# Side-chain changes in a minibinder against a DinB family protein

The surface this binder covers is a patchwork of helix, strand and loop on a DinB family protein from Bacteroidota. It offers exposed prolines and aromatic rings to pack against, with charged and polar groups among them.

The target sequence is: MLIDDFNDIIDYWIAGLNHYTFEQLSTKPSAESWSLGQLYMHLLENTDFYIDQIAICISNNDFLNEAAANHANEMFRNNEFPDQLIEGPPENAATPQPISKHQLQAALVSLKMKMNRTASLMAKSDFKGKTKHPGLNYFGAEDWLRFAEMHFRHHLRQKARIDIFLQQLTAND

The starting design, a helical minibinder of 68 residues, is: ARRFFEDLYRAAERAGMPLAPRVEEVLEAMDRGRFTPEVMRRFKRYVARHAEEHNDPEIDAFVAQLWI

Backbone model:
Amino acid sequence: MLIDDFNDIIDYWIAGLNHYTFEQLSTKPSAESWSLGQLYMHLLENTDFYIDQIAICISNNDFLNEAAANHANEMFRNNEFPDQLIEGPPENAATPQPISKHQLQAALVSLKMKMNRTASLMAKSDFKGKTKHPGLNYFGAEDWLRFAEMHFRHHLRQKARIDIFLQQLTAND
Amino acid sequence: ARRFFEDLYRAAERAGMPLAPRVEEVLEAMDRGRFTPEVMRRFKRYVARHAEEHNDPEIDAFVAQLWI
């Protein structure tokens, strides 16, 4: 089930927090790169937005005949985002750092619970509404949930690159 | 980040989009050394709330990067 795939990936990211100090989460590999903490905040804030979109989709039938952009449909068919390096994200320094490791962990657990409640509501709803993704045209409820899971998986490559950087800092000490 | 928003501004201005003044506000914040999470949060909220107003392939390509 799609919610099980989401739970698997978010649990991986939540468990990952146990491997980092707050100092490590806050460390940027370069001025042009996100810290791991910023990456976590990015995923948290975007997924919270996706949950809000699902809630709208299951509340009405607005835009039910609209379609996702062609390249979004390609992502869904491939079940992954394009392989692109995200070394210089547009937001960069404007992406917030977490306040603390504890707050970040609590927020991710809360996000997981919120998505699971949303998936239960999706299963009970007969509404097939859609909302517009800011750059990928119209998504239905299942599209938003799949997109959220794919988004977490997409950033595993960036997480791995930051992990290598952090290991190299420790090795050089 | 500045080049991204400069390119987005030019595309939005060419297309006559209401997004253009909002992008200009981000650029002005950068010029004043105030490119903060609050500035970006406000900009992204505007973009999400007004998604129907920027239905242009070039604009969509830029905007999608903020959610990936």

All structures here are predictions, and every verdict on binding is computed from them rather than measured.

At the start, binder F35, P37, M40 and K44 meet the target loop that runs from P90 to P96. Binder A51, H54, D60, V63 and A64 cover a second stretch, target K132 to L136, while the binder's last residues reach toward target H42 and F49. Each round alters the best design so far, and a change is carried forward only if it improves on that design.

## Round 1: A51R

With A51R, the binder is predicted to hold the target less firmly. In binder helix 3, A51 rests against target K132 and shares a backbone hydrogen bond with it. Arginine loses that bond and only grazes target K132, P134 and G135. A long, positive side chain probably fits poorly so close to a lysine, and alanine stays.

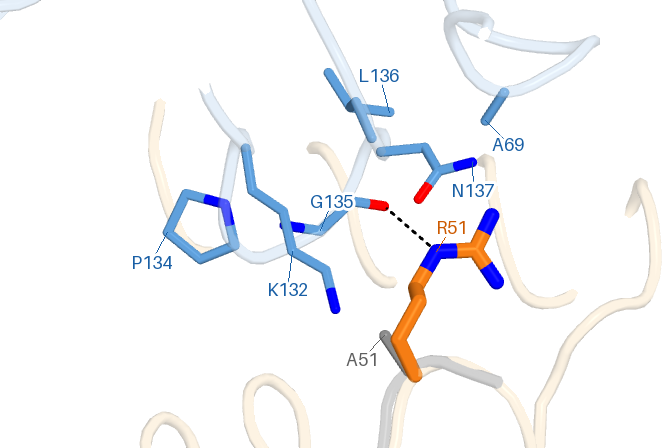
A51R near target K132, P134 and G135, with the old binder laid onto the new pose, the old side chain in gray, the new one in orange and target residues in blue. In every panel, a dashed line is a polar contact in that particular model; some don't hold up in repeat predictions, and the text doesn't count them.

## Round 2: A1I

Against the best design so far, the A1I variant is predicted to bind far more weakly. A1, at the binder's amino terminus, only brushes target P90, yet with isoleucine there the binder cannot be placed reliably on the target. So slight a contact does not explain so large a loss. The change is dropped.

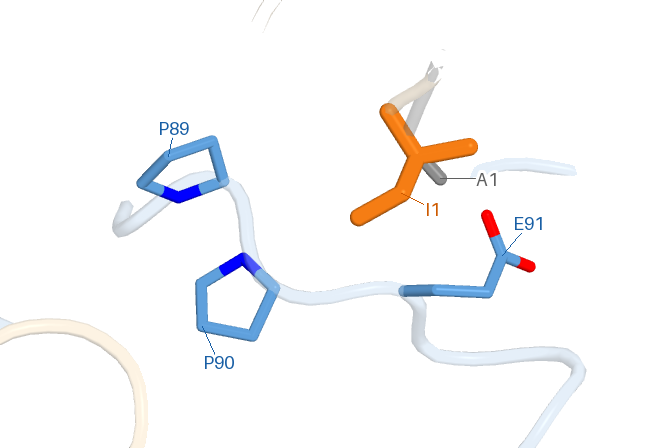
A1I beside target P89, P90 and E91.

## Round 3: I68M

I68M is expected to improve binding. At the binder's other end, isoleucine lies against target F81 and has a backbone hydrogen bond with H42. Methionine preserves both, reaches target M75 and adds a backbone hydrogen bond with H155. Its longer, unbranched side chain seems better able to settle into this nonpolar patch. I68M is carried forward.

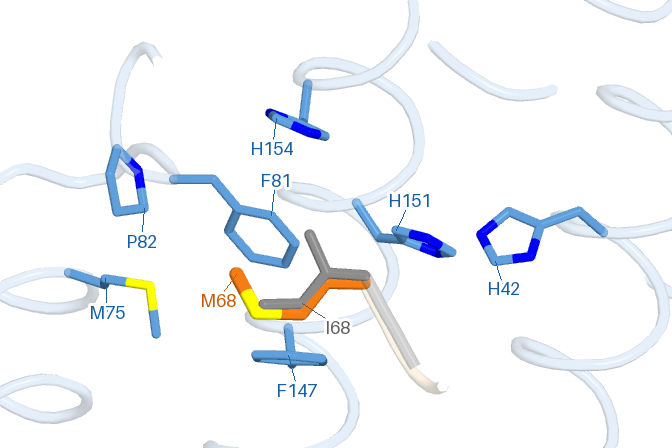
I68M among target H42, M75, F81 and H151.

## Round 4: D60N

The D60N variant is dropped, as its predicted binding is much worse. D60, in binder helix 4, sits against target G135, and with asparagine no dependable binding arrangement emerges. The two side chains are nearly the same size, which suggests that the charge or hydrogen-bonding pattern matters, although contact with a glycine does not reveal why.

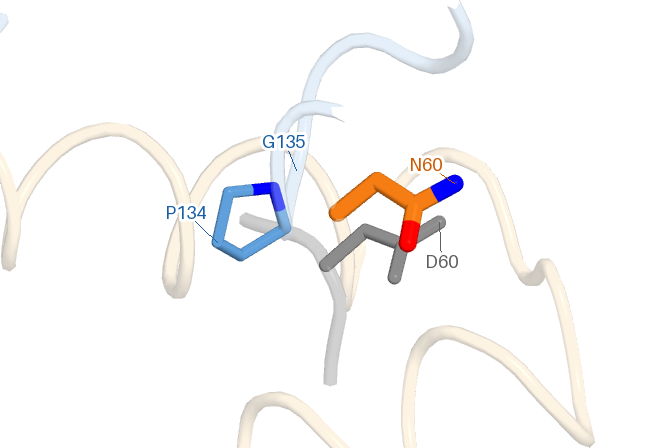
D60N next to target P134 and G135.

## Round 5: M40S

Predicted affinity falls sharply after M40S. Methionine extends from binder helix 3 to target E91 and A94, whereas the serine variant has no well-defined position on the target. A small polar group probably cannot replace the nonpolar surface that methionine lays against this loop. M40 remains.

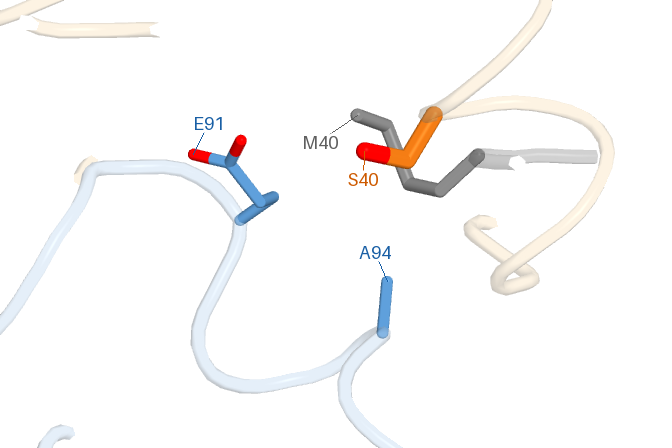
M40S facing target E91 and A94.

## Round 6: F35D

With F35D, the modelled hold on the target is much weaker. From a binder loop, F35 covers the same target residues, E91 and A94, and with aspartate the binder's placement becomes uncertain. The change removes a broad ring and brings a negative charge near a glutamate, and either could account for the loss. F35 is retained.

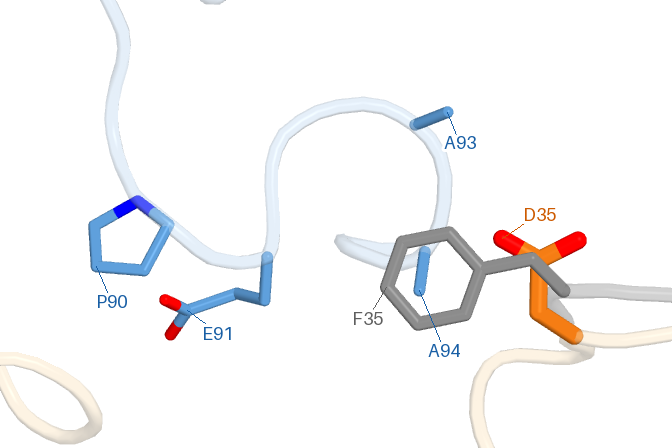
F35D near target P90, E91 and A94, with the variant laid onto the earlier design's pose.

## Round 7: A51W/L66T

Compared with the best design so far, A51W/L66T is computed to bind far more weakly. Binder A51 lies close against target K132, and L66, in helix 4, touches target P90. The variant yields no trustworthy model of the complex. Tryptophan may crowd the first site and threonine may cover the second poorly, but their effects cannot be separated. Neither is kept.

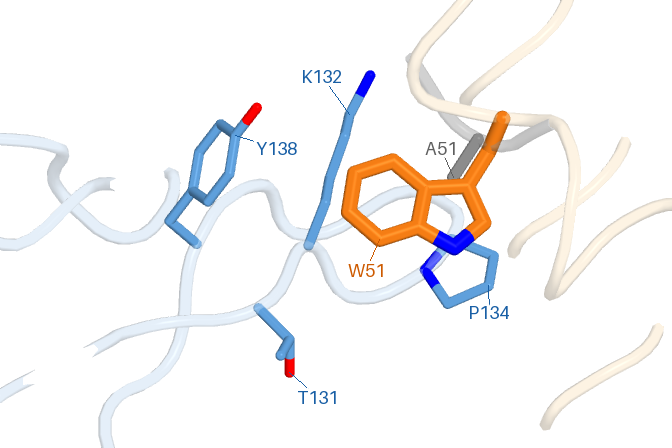
A51W beside target K132, P134 and Y138.

## Round 8: A64V

A64V is expected to impair binding. At this position in binder helix 4, both alanine and valine contact target G135 and L136. Elsewhere, the salt bridge from binder R41 to target E45 disappears, and binder W67 trades a backbone hydrogen bond with target Y50 for one with N46. The branched side chain may nudge the binder out of its seat, so A64 stays.

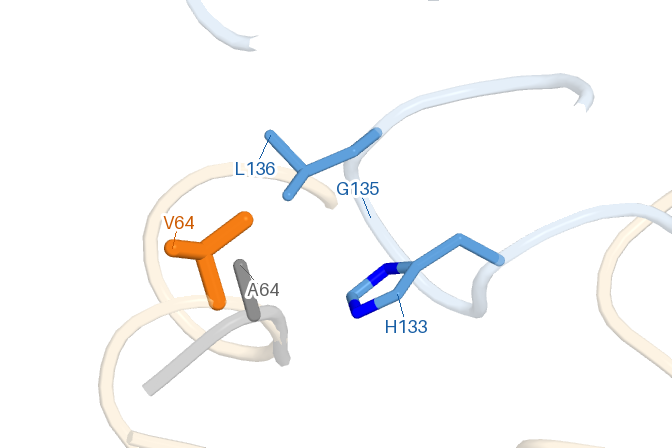
A64V with target H133, G135 and L136.

## Round 9: M40L

The M40L variant is set aside, with worse predicted binding. Leucine still meets target E91 and A94, and binder A1 even gains contact with target P90, so the contacts give no clear cause. Taken with the larger loss for serine, the result suggests that nonpolar bulk does part of the job and that methionine's reach or flexibility adds to it.

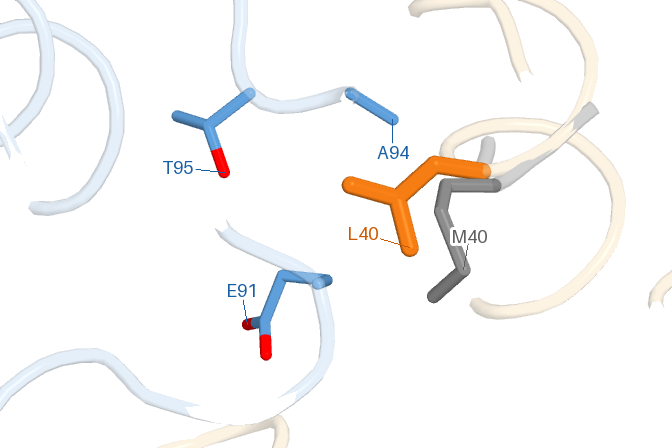
M40L against target E91, A94 and T95.

## Round 10: L66F

Predicted affinity increases following L66F. Where leucine touches only target P90, phenylalanine spans P90 and E91, and the residue gains a backbone hydrogen bond with target N46. Binder K44 also settles against target E91. Aromatic rings often stack well on proline, and the wider face plausibly covers this loop better. L66F joins I68M in the best design so far.

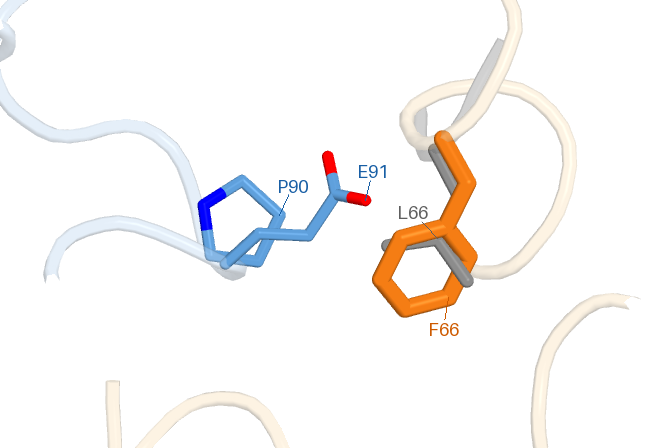
L66F alongside target P90 and E91.

## Round 11: W67F

With W67F, the binder is predicted to hold the target about as firmly as before. In the binder's tail, either ring contacts target F49 and P134, and the backbone hydrogen bond with Y50 persists. F67 adds one with target H133, binder K44 forms a salt bridge with target E45, and binder A1 and V47 gain packing. However, binder F66 loses its contacts with target N46 and P90. Gains and losses appear to cancel, and W67 stays.

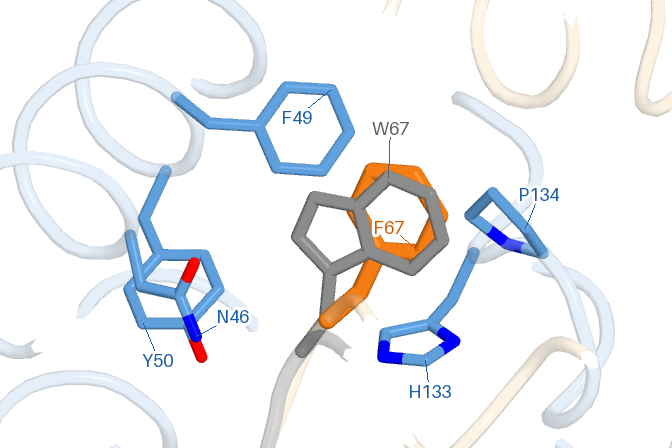
W67F among target F49, Y50, H133 and P134.

## Round 12: V47S/A51Y

Set beside the best design so far, V47S/A51Y binds far more weakly in the prediction. In binder helix 3, V47 only skims target P134, while A51 now nestles against both K132 and P134. No reliable arrangement is found for the variant. Crowding by tyrosine would fit the earlier results at position 51, but serine could also weaken the helix or its packing. Both changes are discarded.

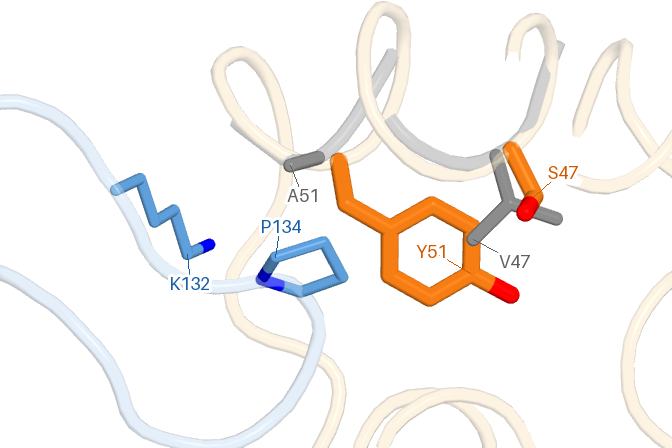
V47S/A51Y near target K132 and P134.

## Round 13: D60N

D60N, now made in the design carrying L66F, is expected to impair binding severely. Binder D60 still lies against target G135, and asparagine again leaves the binder without a dependable placement. The repeat strengthens the case for keeping aspartate, though the contacts still offer no mechanism.

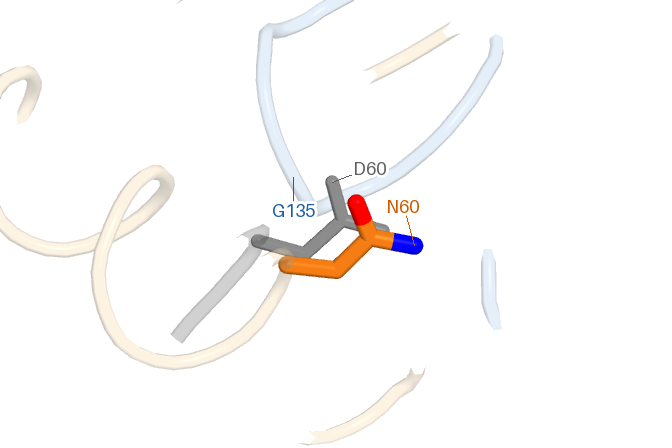
D60N beside target G135.

## Round 14: A1S/V63L

The A1S/V63L variant is one to keep, with better predicted binding. Serine at the binder's amino terminus grazes target P90, as alanine does, and leucine in helix 4 takes over valine's contact with target P134. In addition, binder V47 closes on P134 and binder E52 meets target F63. Leucine favors a helix more than valine does and may seat this region better, but neither change is tested alone. Both are carried forward.

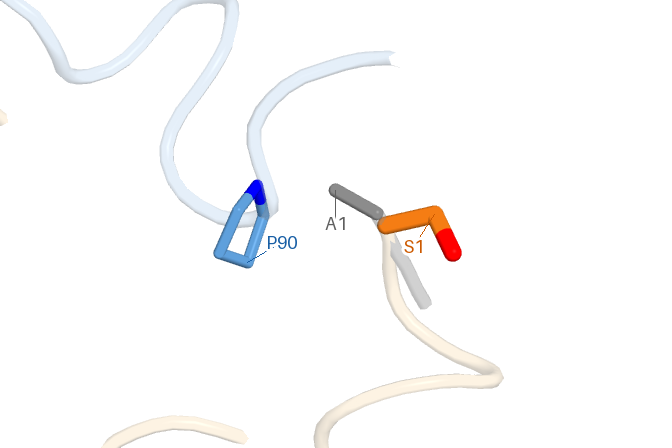
A1S next to target P90.

## Round 15: A48R/L63F

Computed affinity decreases following A48R/L63F. In binder helix 3, arginine keeps alanine's contact with target F49 and adds a salt bridge to E45 and a hydrogen bond to N46. Phenylalanine at binder position 63 still touches target P134. However, binder K44 no longer packs against target E91, and backbone hydrogen bonds are lost from binder A64 to target P134 and from binder F66 to target N46. The added bulk of one or both changes may cost more than the new bonds return, and neither is kept.

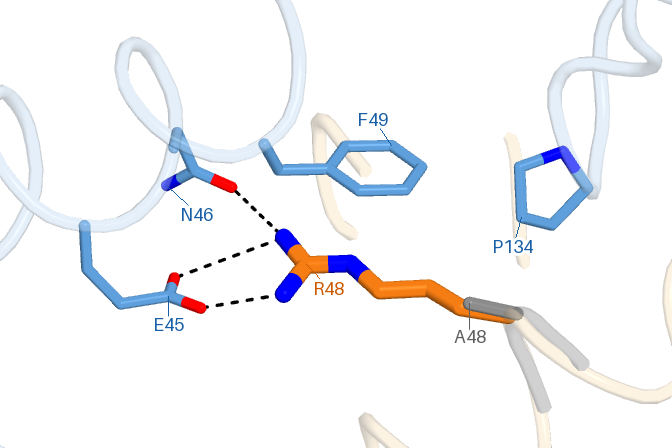
A48R with target E45, N46 and F49.

## Round 16: W67F

With W67F, now in the design carrying A1S/V63L, the binder is predicted to hold the target less firmly. F67 retains the contacts with target F49 and P134 and the backbone hydrogen bonds with Y50 and H133, and also leans on H133. Binder K44 loses its packing against target E91, and binder F66 its bond with target N46. Unlike in round 11, W67 already has the H133 bond, so phenylalanine may have less to offer in return. Tryptophan stays.

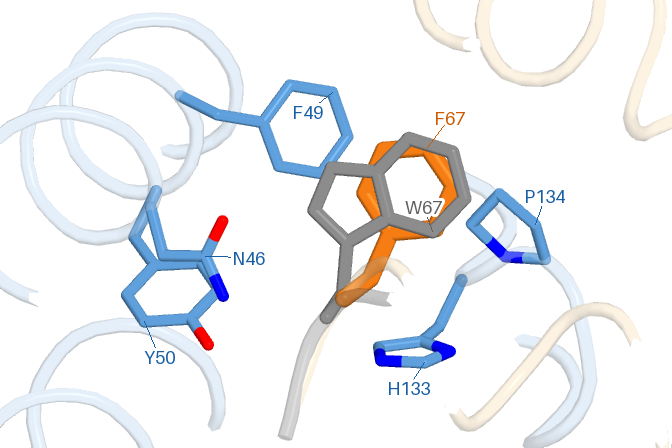
W67F near target N46, F49, H133 and P134.

## Round 17: A64P

A64P is expected to weaken binding. Proline still contacts target G135 and L136, but it has no amide hydrogen, which probably explains the loss of the main-chain hydrogen bond that A64 now makes with target P134. Binder K44 and E52 also lose packing, and binder M68 loses a backbone hydrogen bond with target H151. A new bond from binder N55 to target K132 apparently does not compensate, and A64 is retained.

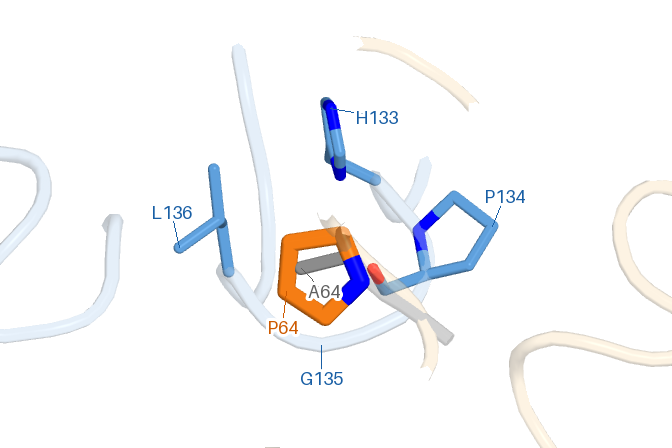
A64P against target P134, G135 and L136.

## Round 18: A51S/W67F

Relative to the best design so far, A51S/W67F is expected to impair binding. Serine preserves alanine's interactions with target K132 but loses touch with P134. F67 behaves as in round 16, with the same losses at binder K44 and F66. Because W67F alone already fares worse in this design, the decline cannot be pinned on serine. Neither change is kept.

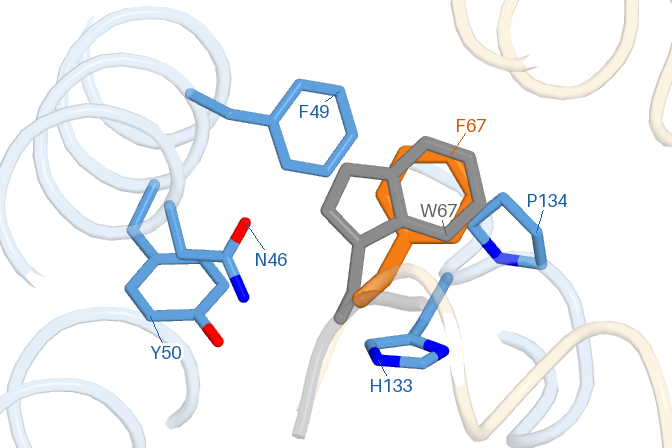
W67F surrounded by target N46, F49, Y50, H133 and P134.

## The final design: A1S/V63L/L66F/I68M

The best design overall comes from round 14. It is predicted to bind far better than the starting design, and its interface is modelled with confidence.

Its sequence is: SRRFFEDLYRAAERAGMPLAPRVEEVLEAMDRGRFTPEVMRRFKRYVARHAEEHNDPEIDAFLAQFWM

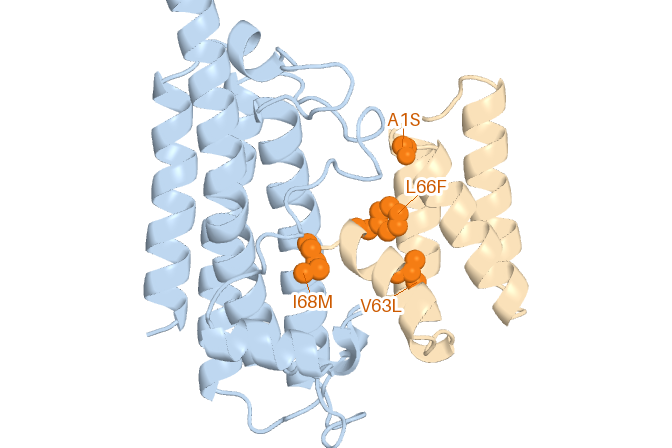
The whole final complex, with the target in pale blue, the binder in pale orange and the side chains of A1S/V63L/L66F/I68M as orange spheres.

## What this target wants from a binder

Along the target loop from P90 to P96, the predictions favor broad nonpolar cover: phenylalanine at binder positions 35 and 66 and methionine at 40, with binder K44 pairing with target E91. At the binder's tail, they favor a flexible methionine at 68 to reach target M75 and F81, and tryptophan at 67 against target F49 and P134. Phenylalanine at 67 is at best neutral.

Along target K132 to L136, they favor a close fit, with alanine at binder positions 51 and 64, where backbone hydrogen bonds form, and aspartate at 60. Leucine at 63 and serine at 1 are supported only as a pair.

The predictions argue against bulky residues at binder position 51, valine or proline at 64, and small polar or acidic replacements for the nonpolar residues at 35 and 40. They also strongly disfavor D60N and A1I, for reasons the contacts leave open. Even a new salt bridge is no guarantee of better predicted binding when neighboring packing and backbone hydrogen bonds are lost.